# Antibody substitutions at the surface of Mflv_3569

The target is UPF0235 protein Mflv_3569 from Mycolicibacterium gilvum.

Target sequence: MAELISVRVKPGSRKGPLVEAGEDGALTLYVQERAVDGKANEAVTKLLAEHLGVPRSRIELVSGATSRHKRFRIG

Starting antibody Fv, with heavy (HC) and light (LC) chains each numbered sequentially: VH: QVQLQQWGAGLLKPSETLSLTCAVYGGSFSGYYWSWIRQPPGKGLEWIGEIDQDGSANYNPSLKSRVTMSVDTSKNQFSLKVSSVTAADTAVYFCARSYVNNTGGHVWGKGTTVTVSS VL: QSVLTQPPSASGTPGQRVSISCSGSSSNIGGYSVWWYQQLPGTAPKLLIFFNRIRPSGVPDRFSGSKSGTSASLAISGLRSEDEADYYCAAWDYIRGAVVFGTGTKVTVL

In silico complex, binder last:
């Protein structure tokens, strides 16, 4: 059974690349890539993979392609 | 920050149905998984199950025949029912919320003590 | 029969490092993330570490988690009196179809 993780994304951010974990465990992923350029989703996926310590090939965006609230499958 | 509040009847007789509700304050409901965990006095933790916002539930097979969970997204609430209780169901019951499925959860409620009398 | 086995106790003096093991199998820790909870006396469990090694904001960096194969470890460096609590690991187990919690470790600060 695959693990599913929900995250918040802030594209076009000068803070990026950065992952913050809130007090409630929520992950917010900051990337410099803008959503309008169509590269933000890949940048977020790469950043998440690095943060979780999981190979990029094991992470798949499964919902929220055009949303700041995204869900990924790991494994 | 995000807080979970729980309530329900704490004293039951054998064969009754346990019913608990958990409400979420200080956060959005979208993208979360909602769980119930219990802890018998002086013992460890037992996962009861998890439900998502669409009402899709996954129950511990050891309890599945007696357990029902439900969600009310309009009230940011989710509920647990355990039918046909016995003394073995005496425990503190916790609700929890997670950004990851099939886990113990990121944020836990304070617990509700449930005692099943003899 | 416990699925995730922890030592029943661990102890140290203030400032020392304490490690808590969590032994599982390929059906749980071997394939799924490990979560660690602290339970102070009379309180609900509180998340310390999720997804093997990630700390929520507000959890001191003296708490760290790691995973290797089918085992995981929580380390507490710079031990303090407020760390005296019960500690539980947790992971999904695909054979049991359930989240399984470790047997628990009582940490005592001497």
């Amino acid at each position: 059974m695959a693990e599913l993780i929900s995250v918040r994304v802030k594209p076009g951010s000068r803070k990026g690349p950065l992952v913050e974990a809130g007090e409630d465990g929520a992950l917010t992923l900051y990337v410099q890539e803008r959503a309008v350029d169509g590269k933000a989703n890949e940048a977020v996926t790469k950043l998440l993979a690095e943060h979780l310590g999981v190979p990029r090939s094991r992470i798949e965006l499964v919902s929220g392609a055009t949303s700041r609230h995204k869900r990924f499958r790991i494994g | 920050q995000v807080q979970l509040q729980q309530w329900g009847a704490g004293l039951l007789k054998p064969s009754e149905t346990l019913s608990l509700t958990c409400a979420v304050y200080g956060g959005s409901f979208s993208g979360y998984y909602w769980s119930w965990i219990r802890q018998p006095p002086g013992k460890g933790l037992e996962w009861i199950g998890e439900i998502d916002q669409d009402g899709s539930a996954n129950y511990n097979p050891s309890l599945k025949s007696r357990v029902t969970m439900s969600v009310d997204t309009s009230k940011n609430q989710f509920s647990l029912k355990v039918s046909s209780v016995t003394a073995a169901d005496t425990a503190v019951y916790f609700c929890a919320r997670s950004y990851v499925n099939n886990t113990g959860g990121h944020v836990w409620g304070k617990g509700t003590t449930v005692t099943v009398s003899s | 029969q416990s699925v995730l086995t922890q030592p029943p106790s661990a102890s140290g003096t203030p400032g020392q490092r304490v490690s808590i093991s969590c032994s599982g199998s390929s059906s749980n820790i071997g394939g799924y993330s490990v979560w660690w909870y602290q339970q102070l006396p009379g309180t609900a469990p509180k998340l310390l570490i999720f997804f093997n090694r990630i700390r929520p904001s507000g959890v001191p960096d003296r708490f760290s988690g790691s995973k290797s194969g089918t085992s995981a470890s929580l380390a507490i460096s710079g031990l303090r009196s407020e760390d005296e609590a019960d500690y539980y690991c947790a992971a999904w187990d695909y054979i049991r179809g359930a989240v399984v919690f470790g047997t628990g470790t009582k940490v005592t600060v001497l």

Nothing was measured; all structures and outcomes here are computational predictions.

## CDR-H3 and its surroundings

Q: Is the mutant with HC p.Tyr99His and p.Val100Leu a better binder than the starting design?

A: No, they are predicted to be on par, so neither substitution is kept. In CDR-H3, HC His99 retains the backbone pairing with target Ser6 but trades a hydrogen bond to target Asp24 for one to the Ala26 backbone. HC Leu100, like valine, gives target Ile5 a hydrophobic partner.

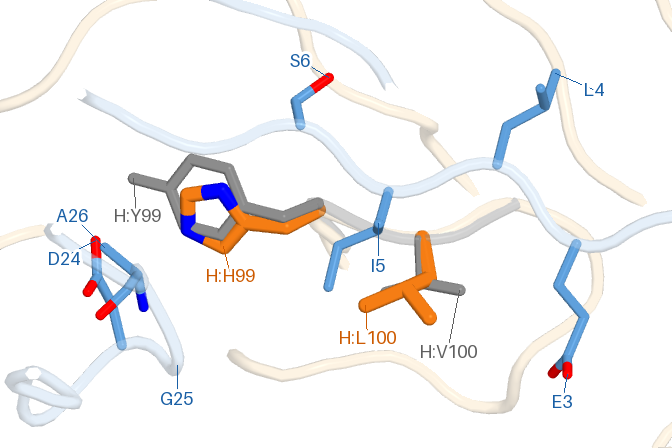
HC p.Tyr99His and p.Val100Leu near target Ile5, Ser6 and Asp24, with old side chains gray, new ones orange and target residues blue. Throughout, dashed lines are the polar contacts of just the one model drawn; the description keeps to bonds found in a majority of the models.

Q: Which way does binding move with HC p.Tyr99His, p.Val100Leu and p.Asn102Pro?

A: Upward, by prediction, and this mutant becomes the running best. HC Asn102 only grazes target Met1, whereas proline rests against Met1 and Glu3. Only proline distinguishes this mutant from the previous one, so it earns the credit in this background. Its ring may both add nonpolar contact and stiffen the loop.

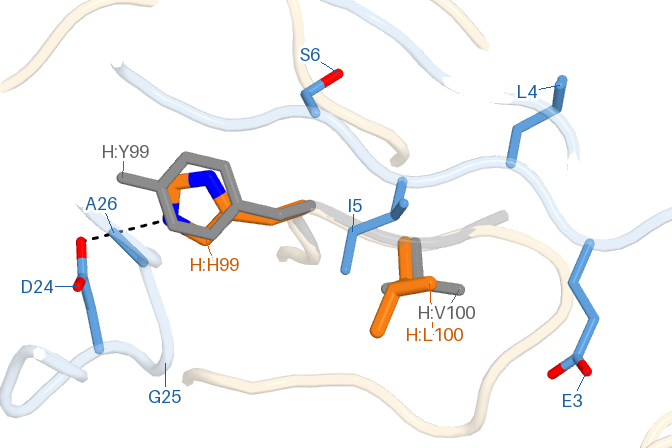
HC p.Tyr99His and p.Val100Leu beside target Ile5, Ser6 and Ala26.

Q: How do HC p.Phe29Leu and p.His106Ser alter the interaction?

A: They leave the predicted interaction essentially unaltered and are dropped. HC position 29, in CDR-H1, makes no lasting contact either way. In CDR-H3, HC Ser106 replaces histidine's packing against target Asp24 and Gly25 with a hydrogen bond to the Asp24 backbone, possibly an even trade.

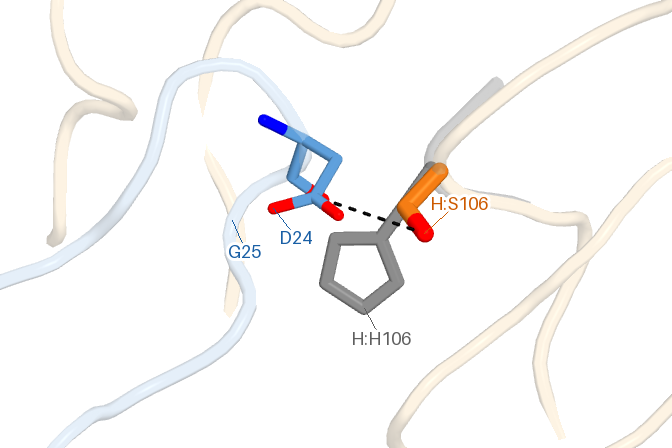
HC p.His106Ser beside target Asp24 and Gly25.

Q: Is there any binding penalty from HC p.Gln53His and p.Asn101Lys?

A: None; the prediction is a gain, and both join the running best. HC Lys101 keeps the backbone pairing with target Leu4 and also lies against that residue, plausibly using its long hydrocarbon stem. HC position 53, in CDR-H2, has no stable contact before or after. The contacts point to lysine, but the two effects are not separated.

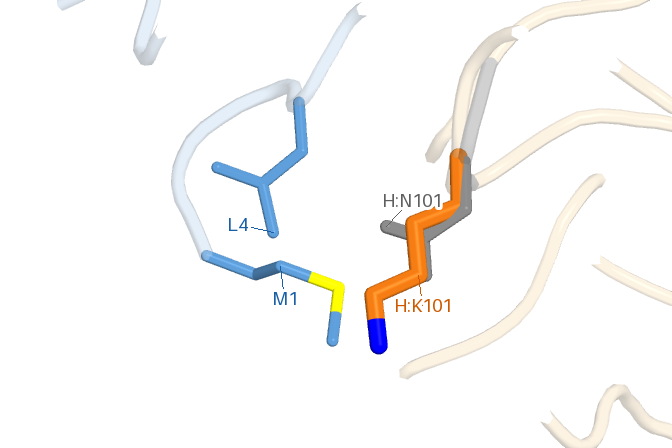
HC p.Asn101Lys near target Met1 and Leu4.

## CDR-L2 alongside CDR-H3

Q: Will HC p.His106Tyr with LC p.Arg53Ser and p.Pro56Ser let the binder engage more strongly?

A: No, less strongly in the prediction, so the running best stands. HC Tyr106 loses target Asp24 and Gly25. In CDR-L2, the short LC Ser53 loses arginine's hydrogen bond to the backbone of target His51, while LC Ser56 bonds to the target backbone at Gly22 and Glu23. The pose shifts and CDR-H3's backbone pairing with target Leu4 and Ser6 breaks, a likely source of the decline.

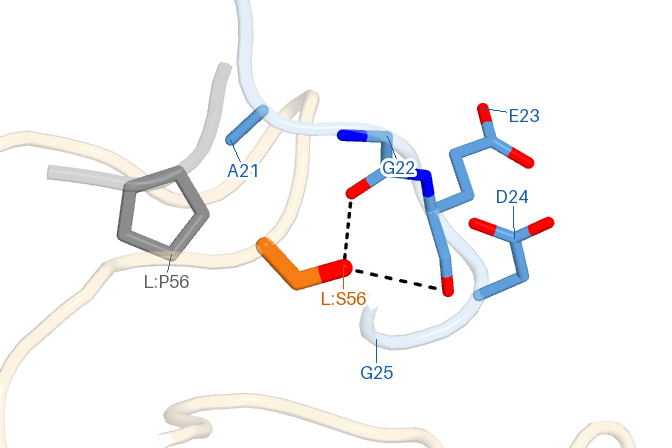
LC p.Pro56Ser near target Ala21, Gly22 and Glu23.

Q: How would you characterise the effect of HC p.Lys101Leu with LC p.Arg53Asn?

A: Unfavourable: predicted binding suffers, and neither is kept. HC Leu101 holds the backbone bond to target Leu4 but loses the packing, so hydrophobicity alone seems insufficient there. LC Asn53 no longer reaches the backbone of target His51, in a helix. Either loss could matter.

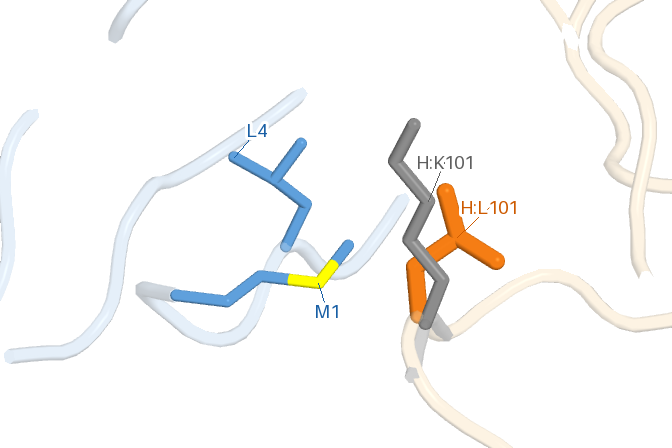
HC p.Lys101Leu near target Met1 and Leu4.

## The target's N-terminal strand

Q: Does HC p.Leu100Thr with LC p.Tyr94Ser and p.Ile95Ser make a better binder than the running best?

A: No, it is predicted to be poorer and is set aside. HC Thr100 still meets target Ile5, but a smaller, partly polar group probably suits that hydrocarbon less well. Neither CDR-L3 position has a persistent target contact, though indirect effects remain possible.

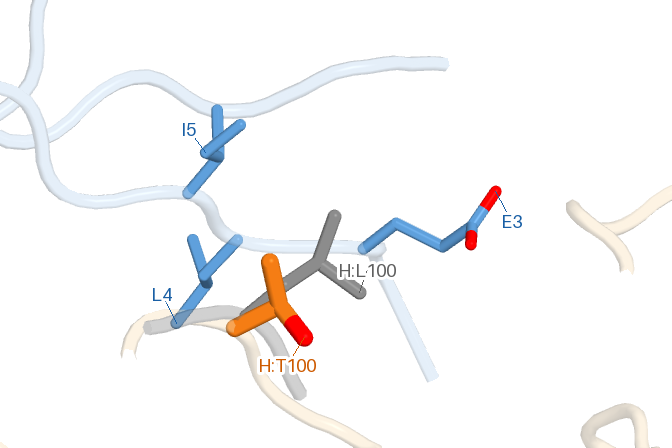
HC p.Leu100Thr beside target Glu3, Leu4 and Ile5.

Q: In which direction do HC p.Leu100Thr and p.Lys101Ser move binding?

A: Downward: modelled binding deteriorates, and both are dropped. HC Thr100 stays against target Ile5, while HC Ser101 keeps only its backbone bond to target Leu4. HC Pro102 and His106 also lose packing, suggesting that the smaller side chains seat the loop less snugly.

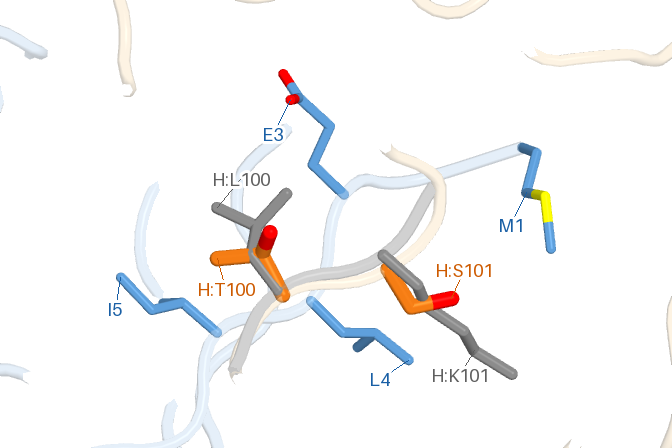
HC p.Leu100Thr and p.Lys101Ser beside target Leu4 and Ile5.

Q: What do HC p.Leu100Phe and p.His106Tyr with LC p.Tyr32Trp do to the interaction?

A: The predicted interaction is greatly diminished, and none is kept. HC Phe100 still touches target Ile5, but HC Tyr106 again loses target Asp24 and Gly25. In CDR-L1, LC Trp32 spreads over target Met1, Ala2 and Glu3 while giving up tyrosine's hydrogen bond to the Met1 backbone. The larger rings may fit poorly together.

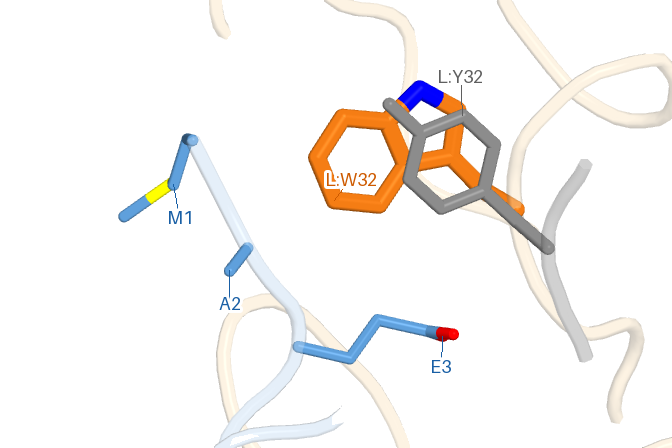
LC p.Tyr32Trp beside target Met1, Ala2 and Glu3.

Q: Is there any binding penalty from HC p.Gly31Ser and p.His99Thr with LC p.Phe51Thr?

A: Yes, a large predicted one, so the running best stays. HC Thr99 retains backbone pairing with target Ser6 but loses Asp24, Gly25 and the hydrogen bond to Ala26. In CDR-L2, LC Thr51 reaches only Leu52 of the target's hydrophobic Leu52, Val54 and Ile74 patch. HC Ser31, in CDR-H1, merely brushes the target, so the threonines seem likelier causes.

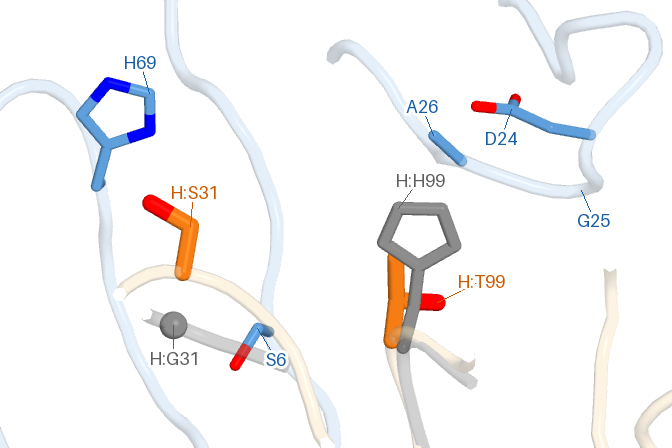
HC p.His99Thr and p.Gly31Ser near target Ser6, Ala26 and His69.

Q: Will HC p.Asp54Ser, p.Leu100Thr and p.Lys101Asn let the binder engage more strongly?

A: No, far less strongly by prediction, and all are discarded. HC Asn101 keeps the backbone bond but loses lysine's packing with target Leu4, and HC Thr100 still meets target Ile5. HC position 54, in CDR-H2, has no lasting contact. These modest changes do not explain so large a drop.

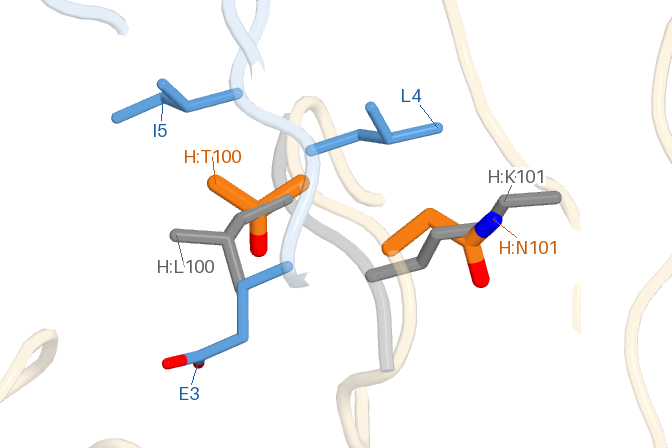
HC p.Lys101Asn and p.Leu100Thr beside target Leu4 and Ile5.

Q: How would you characterise the effect of HC p.His99Phe and p.Pro102His?

A: Very unfavourable: predicted binding falls sharply, and neither is kept. The mutant cannot be placed reliably on the target, so its contacts are unknown. Phenylalanine cannot supply histidine's hydrogen bond to target Ala26, and replacing proline removes the ring lying against target Met1 and Glu3, but these explanations are tentative.

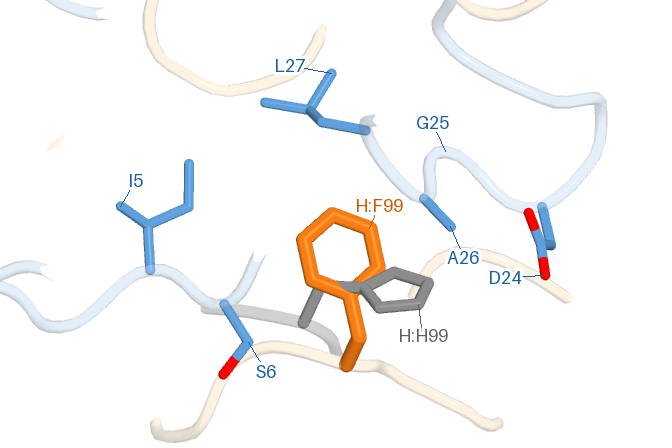
HC p.His99Phe with target Ser6, Asp24, Gly25 and Ala26.

Q: Is the mutant with HC p.Asp54Ile, p.His99Asn and p.Lys101Gly a better binder than the running best?

A: No, it is predicted to be far poorer and is dropped. HC Asn99 bonds to the backbone of target Gly25 but loses histidine's packing, HC Gly101 has no side chain to lay against target Leu4, and HC Ile54 makes no stable contact. Backbone pairing with the target strand survives, so it appears insufficient by itself.

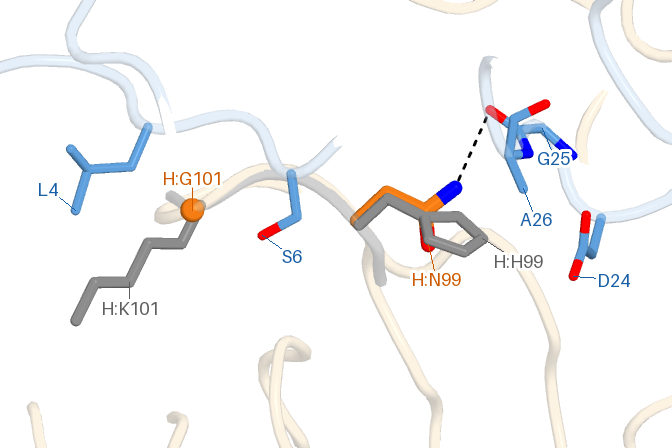
HC p.His99Asn and p.Lys101Gly near target Leu4, Ser6 and Gly25.

## CDR-H1, CDR-H3 and the light-chain loops

Q: Which way does binding move with HC p.Gly31Asp and p.Thr103Ser?

A: Upward: predicted binding improves, and both enter the running best. Where glycine only skims target Ser6, HC Asp31 hydrogen-bonds to it through its own backbone. HC position 103, in CDR-H3, has no persistent contact either way. HC Asp52 gains a salt bridge to target Arg71, but several poorer mutants share that bridge. Neither substitution can be credited alone.

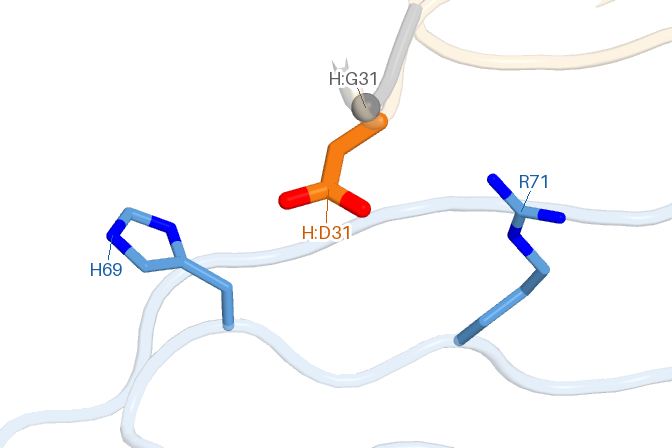
HC p.Gly31Asp near target His69 and Arg71.

Q: How do HC p.His99Leu and p.Lys101Tyr with LC p.Phe51Arg alter the interaction?

A: The modelled interaction is greatly diminished, and none is kept. No trustworthy pose emerges to explain why. Putting charged arginine where phenylalanine covers target Leu52, Val54 and Ile74 could be costly, as could reshaping CDR-H3 where it pairs with the target strand.

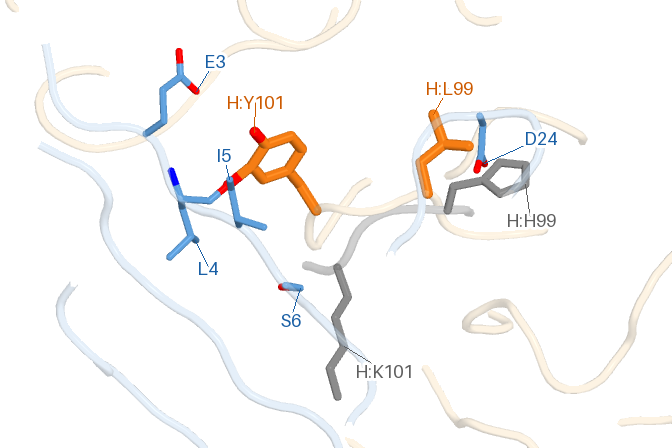
HC p.Lys101Tyr and p.His99Leu with target Leu4, Ile5 and Ser6, the old binder overlaid on the new pose.

Q: Is there any binding penalty from HC p.His99Phe and p.His106Leu with LC p.Ser33Asn?

A: Yes, a penalty is predicted, and the running best holds. HC Phe99 touches target Ile5 and Gly25 but leaves Ala26, and HC Leu106 loses target Asp24 and Gly25. In CDR-L1, LC Asn33 still bonds to target Glu3 through its side chain, but no longer through its backbone. The cost may be shared among these sites.

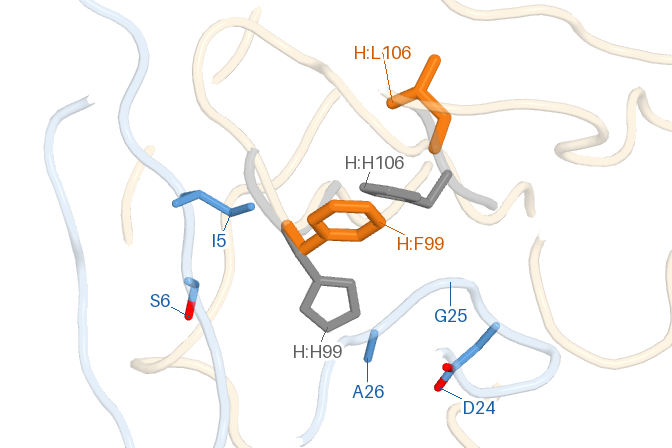
HC p.His99Phe and p.His106Leu near target Ile5, Asp24 and Gly25.

Q: Will HC p.Tyr32Leu with LC p.Phe51Leu let the binder engage more strongly?

A: No, about as strongly by prediction, so neither is adopted. HC position 32, in CDR-H1, has no lasting contact either way. LC Leu51 keeps target Leu52 but loses Val54 and Ile74, just as threonine does, suggesting that full coverage of the patch is dispensable. Target Arg71 switches its salt bridge from HC Asp52 to HC Asp31.

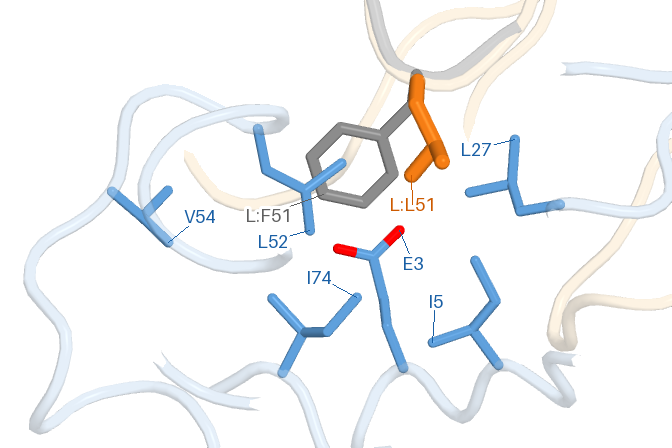
LC p.Phe51Leu near target Leu52, Val54 and Ile74.

Q: How would you characterise the effect of HC p.Leu100Thr and p.Lys101Thr?

A: Unfavourable: computed binding suffers, and both are dropped. HC Thr101 preserves both the backbone bond and the packing with target Leu4, but HC Thr100 only grazes target Leu4 and Ile5. HC Asp31 also loses its bond to target Ser6. Weaker hydrophobic contact at HC position 100 is a plausible cause, though not isolated.

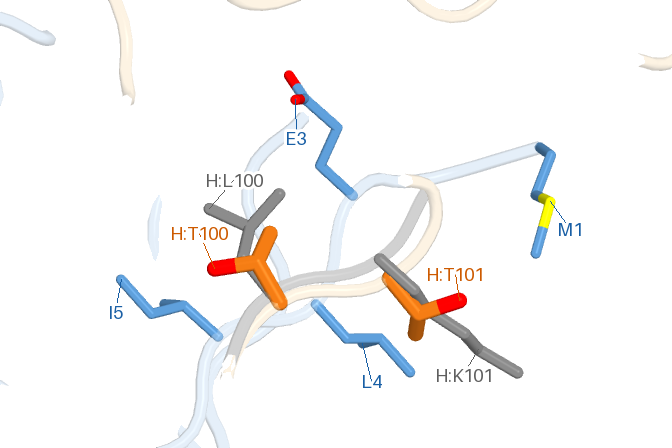
HC p.Lys101Thr and p.Leu100Thr beside target Leu4 and Ile5.

Q: Do LC p.Ser33Arg, p.Phe51Arg and p.Trp92Phe make a better binder than the running best?

A: No, a far poorer one is predicted, and none is kept. LC Arg33 loses serine's hydrogen bonds to target Glu3 and sits near target Arg58, where like charges probably repel. LC Arg51 forms a salt bridge with target Glu3, apparently too little compensation, and keeps only Leu52 of the hydrophobic patch. In CDR-L3, LC Phe92 still touches target Met1.

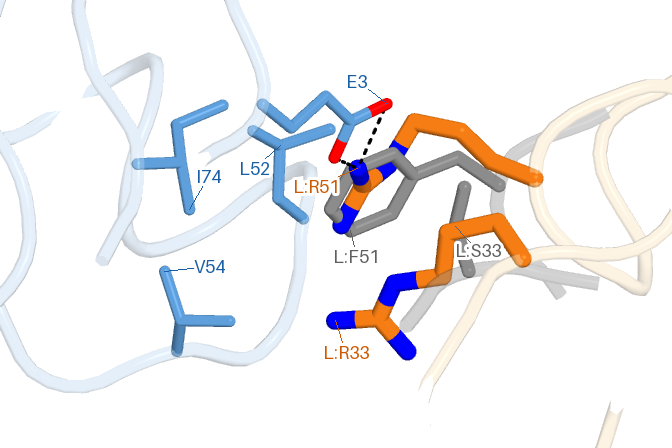
LC p.Phe51Arg and p.Ser33Arg near target Glu3, Leu52, Val54 and Ile74.

## The whole interface

The overall best design carries HC p.Gly31Asp, p.Gln53His, p.Tyr99His, p.Val100Leu, p.Asn101Lys, p.Asn102Pro and p.Thr103Ser, with LC unchanged. It is predicted to bind far better than the starting design, and its interface is modelled with confidence.

Final sequence: VH: QVQLQQWGAGLLKPSETLSLTCAVYGGSFSDYYWSWIRQPPGKGLEWIGEIDHDGSANYNPSLKSRVTMSVDTSKNQFSLKVSSVTAADTAVYFCARSHLKPSGGHVWGKGTTVTVSS VL: QSVLTQPPSASGTPGQRVSISCSGSSSNIGGYSVWWYQQLPGTAPKLLIFFNRIRPSGVPDRFSGSKSGTSASLAISGLRSEDEADYYCAAWDYIRGAVVFGTGTKVTVL

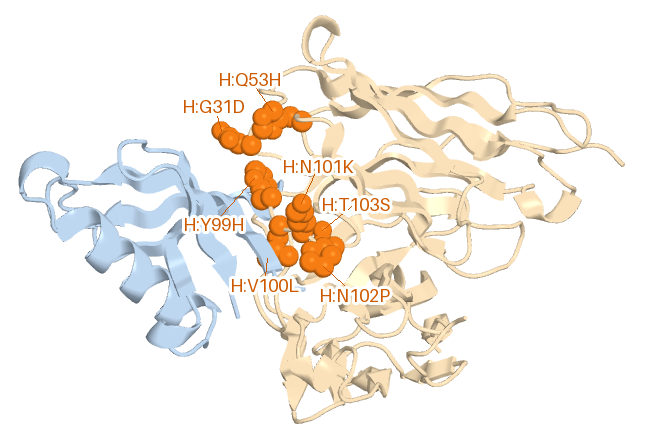
The final complex, with the target pale blue, the binder pale orange and side chains that differ from the start as orange spheres.

The predictions favour a CDR-H3 that pairs its backbone with target Leu4 and Ser6 and adds close side-chain contact: hydrophobic HC Leu100 against target Ile5, long HC Lys101 along target Leu4, and HC Pro102 against target Met1 and Glu3. Proline has the most direct support. Around target Asp24 to Ala26, they favour keeping HC His99, the HC Arg97 salt bridge and HC His106, where serine is tolerated.

On the light chain, they favour small, polar LC Ser33 for target Glu3, LC Tyr32 for the target Met1 backbone, nonpolar phenylalanine or leucine at LC position 51, and LC Arg53 reaching the target His51 backbone.

The substitutions to avoid come from combined mutants, so individual blame is uncertain. Predicted binding is poorer in those with threonine at HC position 100, replacements for HC His99 or Lys101, tyrosine or leucine at HC position 106, or arginine at LC position 33 or 51.